# A minibinder against a Snf2 family protein

The binder covered a mostly helical surface on a Snf2 family protein from Tetragenococcus muriaticus. Nonpolar side chains lined much of this surface, with charged residues and a short stretch of strand along its edges. All structures and binding outcomes described here came from computation, not from measurement.

Target sequence: MLSFQVSKGTDGFDLSIHYDFDKVYQYYGWALFSGQIVELSAEQMDIYLTMKQLLKRLEKPVITYPQAELSVLFKQVLPLLEKIGEVQVDQQVYQYISNEPLFLRFYLKNVKE

Starting binder, a 69-residue helical design: MSRRRRNEAAYAQLRAVDLLIEPFFRQNPPTPEEERAYEEFEQALKDDGASVEEARRALRRVLRAIERN

Modelled complex:
């Protein structure tokens, strides 16, 4: 299953991907998970392959969004990722978005863990 | 289901992919090969005549360029 996490980094906000697939057969749209073949949607495959390649080349395995792009991250990126996987936002990130009512949805999901 | 409505949802997801790649290239300036591939991908996303499959193929070319460099 695809999982995404947002945390506060030194120079912005870091997005990472986590998955527990043993193997992915990209030409068939399949993943091996706990000994079973599961079918990934085309959209899930697009995100998985993209994140896999981007993170493989980065010294730190995250995509960083500067604070000026926090609105793009929360209003455009995360809602679309939520459609294909679980999204978690670290609590310390919320101090930077507390005055943005649209972000409240993600705040309530991550409060009191 | 309308092909148009299905295509619009798929394009929205590919636009999300673009929003993942864009900050990556700010952190890691693209090589000429990567830049050409990325420009083709972005063009496919905004070209009303391009199919979702054409845009997805362009995405795969971006990822292969990144892998090679």
């Amino acid at each position: 299953m695809l999982s995404f996490q947002v945390s506060k980094g030194t120079d912005g906000f870091d997005l990472s991907i986590h998955y527990d697939f043993d193997k992915v057969y990209q030409y068939y749209g399949w993943a091996l998970f706990s000994g079973q073949i599961v079918e990934l949607s085309a959209e899930q495959m697009d995100i998985y392959l993209t994140m896999k390649q981007l993170l493989k080349r980065l010294e730190k395995p995250v995509i960083t969004y500067p604070q000026a792009e926090l609105s793009v991250l929360f209003k455009q990126v995360l809602p679309l990722l939520e459609k294909i996987g679980e999204v978690q936002v670290d609590q310390q990130v919320y101090q930077y978005i507390s005055n943005e009512p649209l972000f409240l949805r993600f705040y309530l999901k991550n409060v009191k863990e | 289901m309308s092909r148009r409505r299905r295509n619009e949802a798929a394009y929205a997801q590919l636009r999300a992919v673009d929003l993942l790649i864009e900050p990556f290239f700010r952190q890691n300036p693209p090589t000429p090969e990567e830049e050409r591939a990325y420009e083709e991908f972005e063009q496919a996303l905004k070209d009303d005549g391009a199919s979702v499959e054409e845009a997805r193929r362009a995405l795969r070319r971006v990822l292969r360029a990144i892998e090679r460099n």

In the starting model, the binder's first helix lay across target I47, T50, M51, L54, V77 and L80, while its third helix met target D46, L49, Q53 and R57. Each round changed the baseline, meaning the best design up to that point.

## Round 1

Changing L to E at position 63 and E to Y at position 67 left predicted binding about the same. On the third helix, binder L63 had rested against target L49, T50 and Q53, whereas glutamate only grazed the last two. Y67 kept the contact with target Q53 and added K56. The two effects may have cancelled, or both may have been small. The baseline stayed.

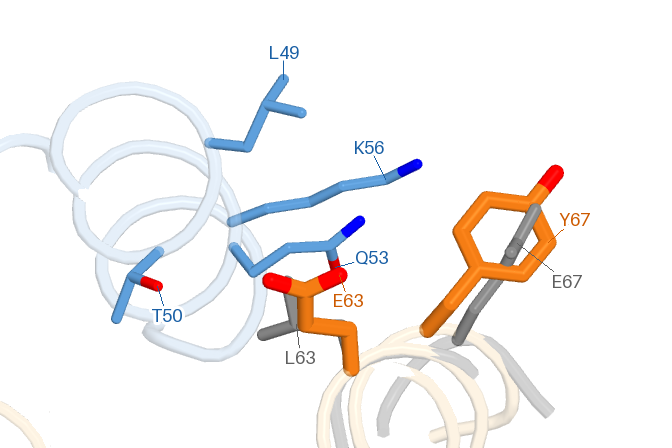
L to E at position 63 and E to Y at position 67 near target L49, T50, Q53 and K56, with old side chains gray, new ones orange and target residues blue. These views use one predicted model apiece and draw its polar contacts as dashes; the text goes by what most predictions agree on, which may be fewer bonds.

## Round 2

With I to W at position 21 and R to K at position 56, predicted binding was far weaker. The variant could not be placed reliably on the target. Binder I21 had touched target T50, and binder R56 had formed a salt bridge with target D46. Tryptophan may have been too bulky, or lysine a poorer partner for the acid. Neither change was kept.

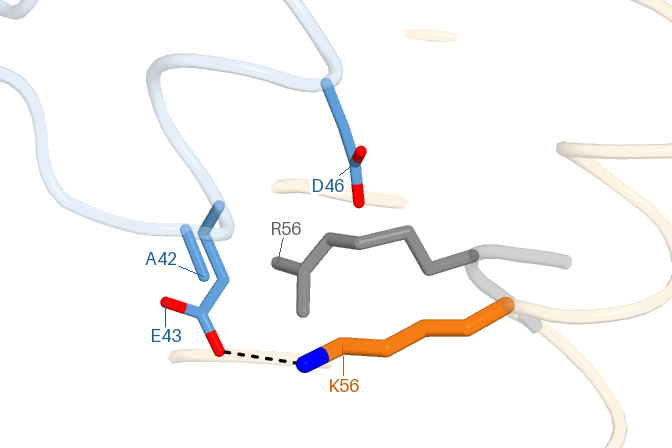
R to K at position 56, with target A42, E43 and D46.

## Round 3

V to I at position 17 and L to H at position 19 brought a predicted gain. Binder I17, a carbon larger than valine, stayed against target D46 and T50 and also reached L80. H19 kept the main-chain hydrogen bond to target Y65 and the contact with V72, but had less contact with Q76 and V77. Nearby, binder A16 met target Q76, binder L20 met target V77, and binder Q13 hydrogen-bonded to target K83. The first helix may have seated more closely, though neither change could be credited alone. Both entered the baseline.

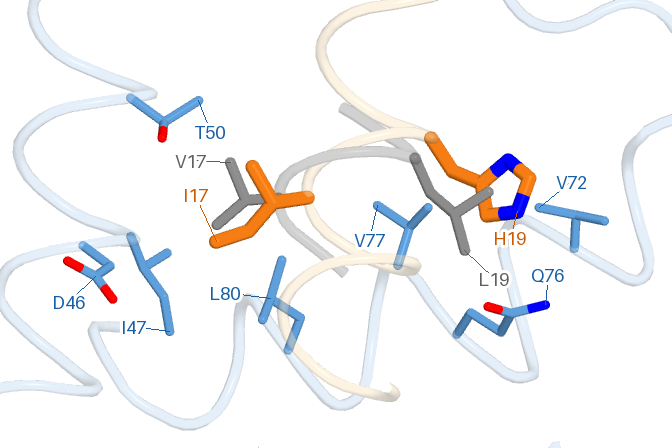
V to I at position 17 and L to H at position 19, among target D46, I47, T50, V72, Q76, V77 and L80.

## Round 4

After L to K at position 20 and N to K at position 69, predicted affinity was much lower. No dependable binding mode emerged. Binder L20 had sat among target M51, V77, L80 and L81, while the terminal N69 had only brushed target R57. Burying a charge among nonpolar side chains is costly, so position 20 was the likelier cause. The pair was dropped.

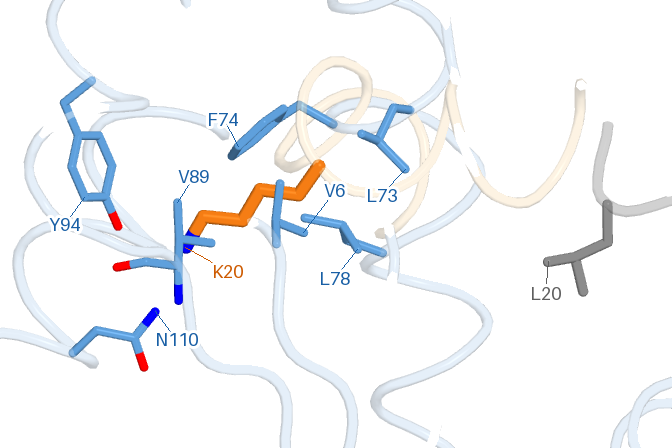
L to K at position 20, laid onto the earlier design's pose, with target residues including L73, F74 and L78.

## Round 5

Q to W at position 13, H to R at position 19 and F to Y at position 24 gave weaker predicted binding. Binder W13 lay against target E43 and D46 but lacked glutamine's hydrogen bonds to the E43 backbone and K83. R19 touched target Q76 and gave up the bond to Y65. Y24 retained the contacts with target L54, R57 and L58 and added a hydrogen bond to R57, which apparently did not offset the losses. The baseline was unchanged.

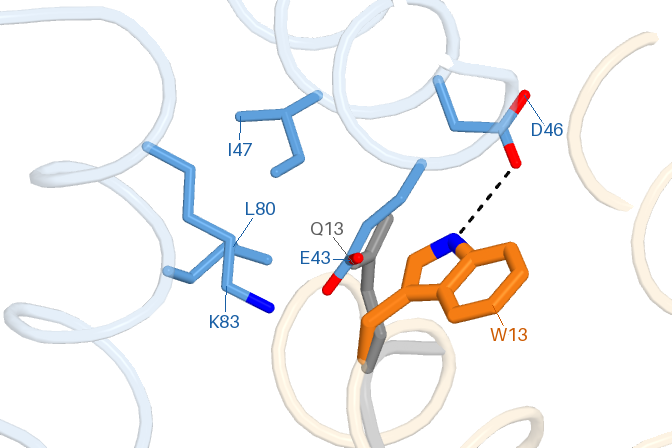
Q to W at position 13, with target E43, D46, I47, L80 and K83.

## Round 6

F to Q at position 24, together with L to I at position 63, caused a large predicted loss. The binder's placement became uncertain. Its F24 ring had covered target L54, R57 and L58, a largely nonpolar patch that glutamine would suit poorly. Binder L63, beside target L49, T50 and Q53, had been replaced without a net loss in round 1, which pointed tentatively to position 24. Both changes were discarded.

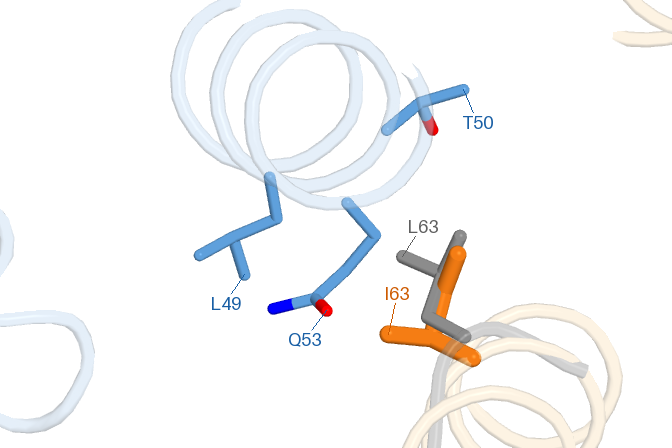
L to I at position 63, laid onto the earlier design's pose, beside target L49, T50 and Q53.

## Round 7

The changes R to V at position 56 and E to I at position 67 made the modelled interface deteriorate sharply. Binder V56, short and uncharged, lost the salt bridge to target D46. I67 still touched target Q53, so the missing charge pair seemed the better explanation. The baseline stood.

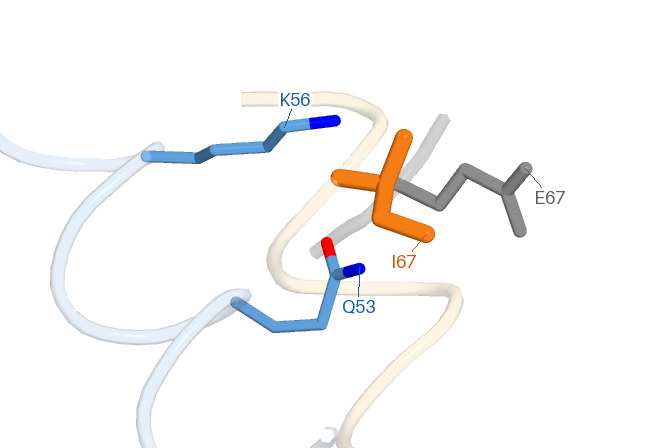
E to I at position 67, next to target Q53 and K56.

## Round 8

With Q to R at position 13, I to F at position 21 and E to R at position 42, predicted affinity was higher. Binder R13 formed a salt bridge with target E43 and stayed against L80, although it came near the like-charged K83. F21 extended from target T50 to L54, covering more nonpolar surface than isoleucine. Binder R42 had no lasting target contact. The new charge pair and the ring plausibly outweighed some lost packing at binder A16 and L20, but their shares were not separated. All three changes were carried forward.

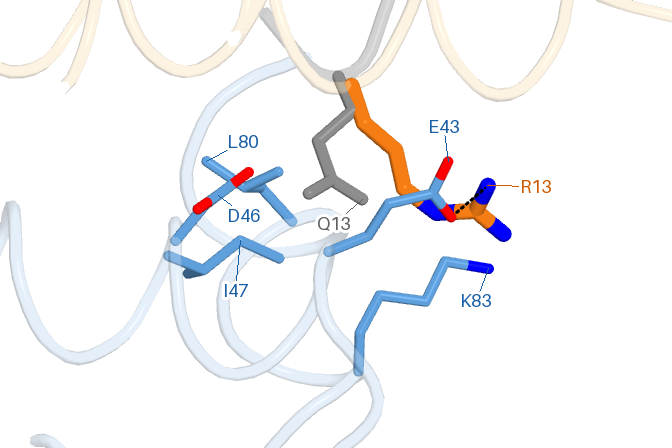
Q to R at position 13, with target E43, D46, I47, L80 and K83.

## Round 9

F to L at position 21 and N to V at position 28 led to much weaker predicted binding. Binder L21 held target L54 but no longer covered T50. Position 28, in a loop, only skimmed target R57 and L58 with either side chain. The lost ring may have mattered, although an effect of valine on the loop could not be excluded. The baseline was retained.

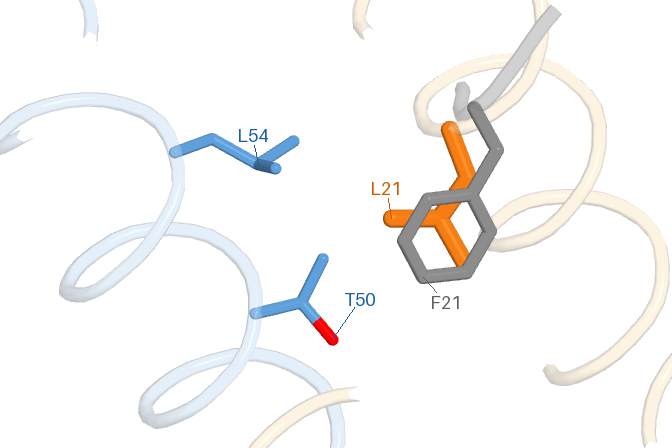
F to L at position 21, over target T50 and L54.

## Round 10

Pairing L to F at position 14 with N to V at position 28 produced a steep predicted loss. The binder shifted on the target. Its L14 had been at the fringe of target D46, but F14 met target I37, and binder I17 left target D46 and I47. The ring may have favored a poorer placement, though V28 was common to this loss and the previous one. Neither change was adopted.

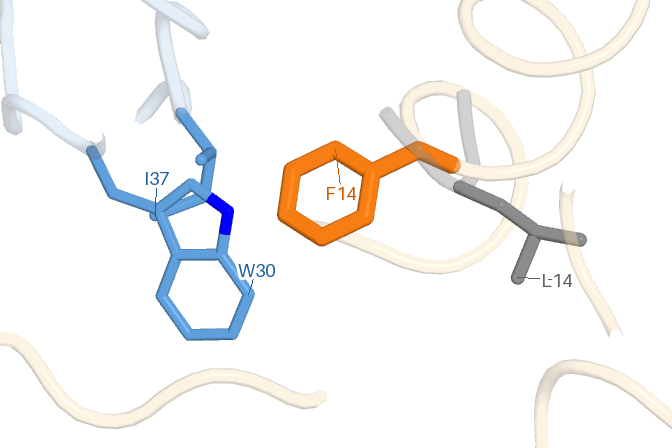
L to F at position 14, with the old binder laid onto the new pose, near target W30 and I37.

## Round 11

Under R to E at position 5, P to A at position 23 and Y to W at position 38, predicted affinity fell a long way. Binder P23 had fitted against I63 and Y65 in the target's strand, and alanine kept only Y65. Positions 5 and 38 made no consistent target contact before or after. One lost contact hardly explained so large a drop, and effects on the binder's own fold were possible. The baseline remained.

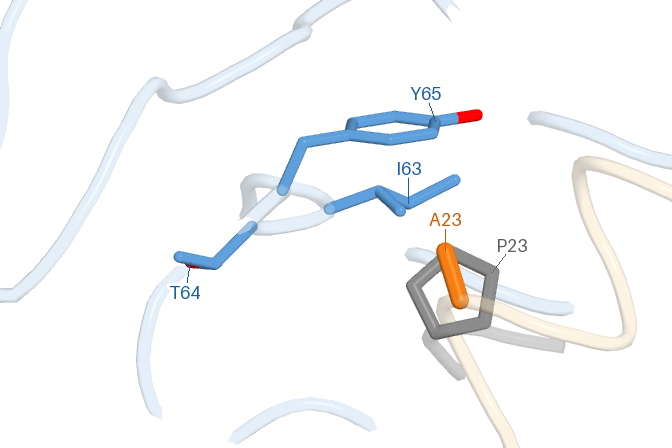
P to A at position 23, against target I63, T64 and Y65.

## Round 12

R to E at position 56 and N to T at position 69 made predicted binding far weaker. The salt bridge to target D46 disappeared, with an acid now replacing its positive partner. Binder R13 also lost its bridge to target E43, and binder I17 slipped off target D46 and I47. Position 69 had scarcely been engaged, so, as in round 7, removing the arginine was the likelier cause. The changes were set aside.

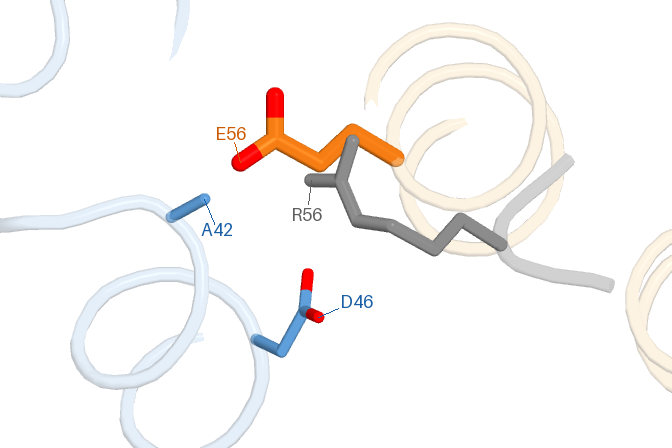
R to E at position 56, with target A42 and D46.

## Round 13

For F to W at position 24 and Q to Y at position 27, the outcome was a large predicted loss. The model offered no trustworthy arrangement of the complex. Binder F24 had fitted against target L54, R57 and L58, with binder Q27 just reaching target T64. Two larger rings about a helical turn apart may have crowded this end of the site. Neither was kept.

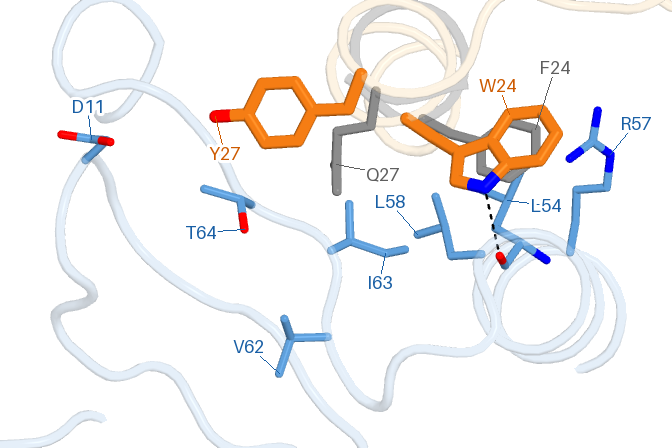
F to W at position 24 and Q to Y at position 27, with target residues including L54, R57, L58, I63 and T64.

## Round 14

L to A at position 20, L to R at position 59 and L to Y at position 63 sent predicted affinity far lower. The binder had no well-defined position. Its three leucines had touched target T50, D46, and L49 with T50, respectively. Alanine probably left a gap at position 20, consistent with a need for nonpolar bulk there, but the other changes could also have contributed. The baseline held.

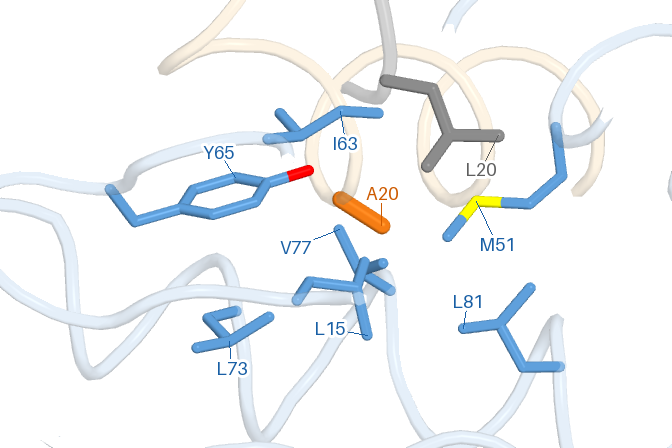
L to A at position 20, laid onto the earlier design's pose, with target residues including M51, Y65, V77 and L81.

## Round 15

Following F to Y at position 21 and E to N at position 34, the modelled interface deteriorated greatly. Binder Y21 still covered target T50 and L54, but neutral N34, on the second helix, lost the salt bridge to target R57. Binder I17 also left target D46. The broken charge pair was the clearest suspect, though the added hydroxyl may have carried a cost. Both changes were dropped.

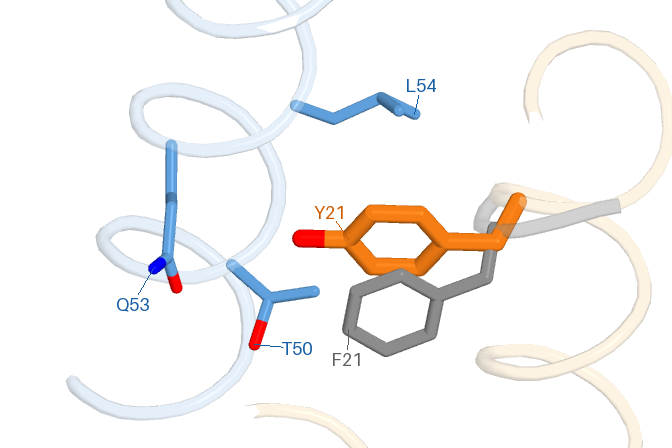
F to Y at position 21, beside target T50, Q53 and L54.

## Round 16

I to W at position 17 and H to W at position 19 resulted in much weaker predicted binding. Binder W17 touched the same target residues as isoleucine, and W19 kept the bond to target Y65. However, binder R56 and L59 lost target D46, binder L63 lost target L49, and binder E22 approached the like-charged target E69. The bulky rings may have tilted the third helix away. The baseline did not change.

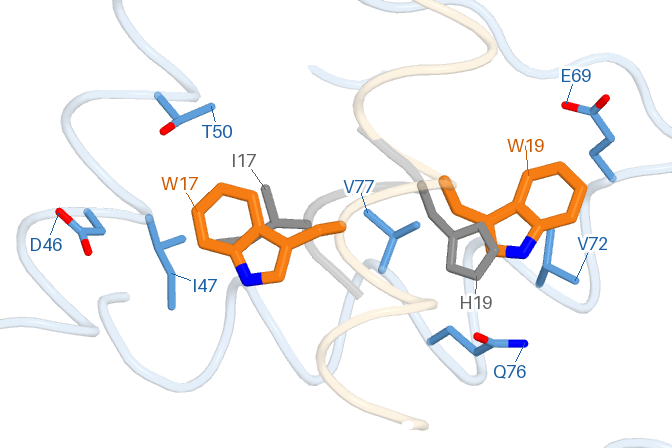
I to W at position 17 and H to W at position 19, with target D46, I47, T50, E69, V72, Q76 and V77.

## Round 17

R to L at position 13, R to N at position 15 and H to Q at position 19 ended in a large predicted loss. Binder L13 touched target E43 and I47 but could form no salt bridge. Q19 lost the bond to target Y65 and made only glancing contact with V72, Q76 and V77. Position 15 stayed clear of the target. The two lost polar links probably contributed, and the changes were not kept.

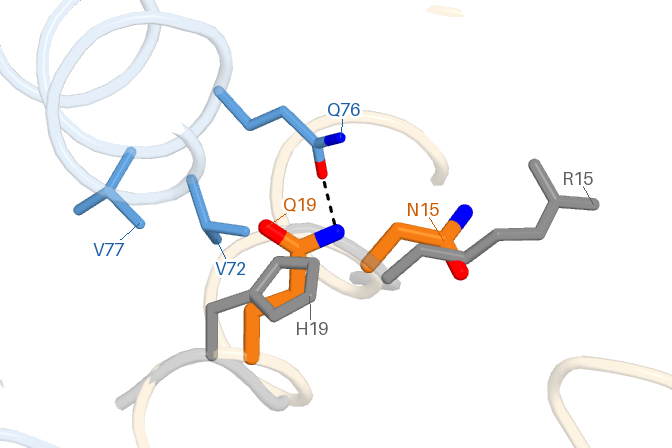
H to Q at position 19 and R to N at position 15, with target V72, Q76 and V77.

## The best design and what the target favors

The best design was the baseline set in round 8, with I17 and H19 from round 3 plus R13, F21 and R42. Its predicted binding was far stronger than that of the starting design, and its interface was modelled with confidence.

Final sequence: MSRRRRNEAAYARLRAIDHLFEPFFRQNPPTPEEERAYEEFRQALKDDGASVEEARRALRRVLRAIERN

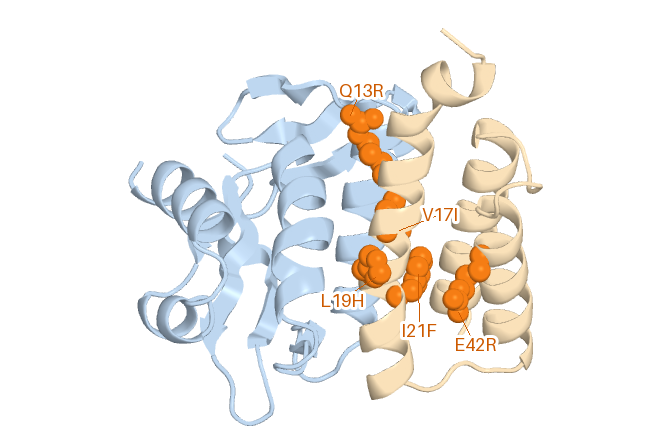
The whole final complex, with the target pale blue, the binder pale orange and side chains that differ from the start as orange spheres.

Changes were always made in groups, so the preferences at single positions were inferred. The predictions favored a nonpolar face on the binder's first helix: isoleucine at 17 against target I47, T50 and L80, leucine at 20, phenylalanine at 21 over target T50 and L54, proline at 23 against the target's strand, and phenylalanine at 24 beside target L54, R57 and L58. At 19 they favored histidine, with its main chain bonded to target Y65.

Around that face, they favored complementary charges: binder R13 with target E43, binder R56 with target D46, and binder E34 with target R57. Binder R26 also paired with target E69, but was never varied.

The predictions argued against breaking the tested salt bridges, placing a charged or very small residue at 20, or putting glutamine at 24. They also discouraged extra bulk, as tryptophan along the first helix appeared only in designs with weaker predicted binding.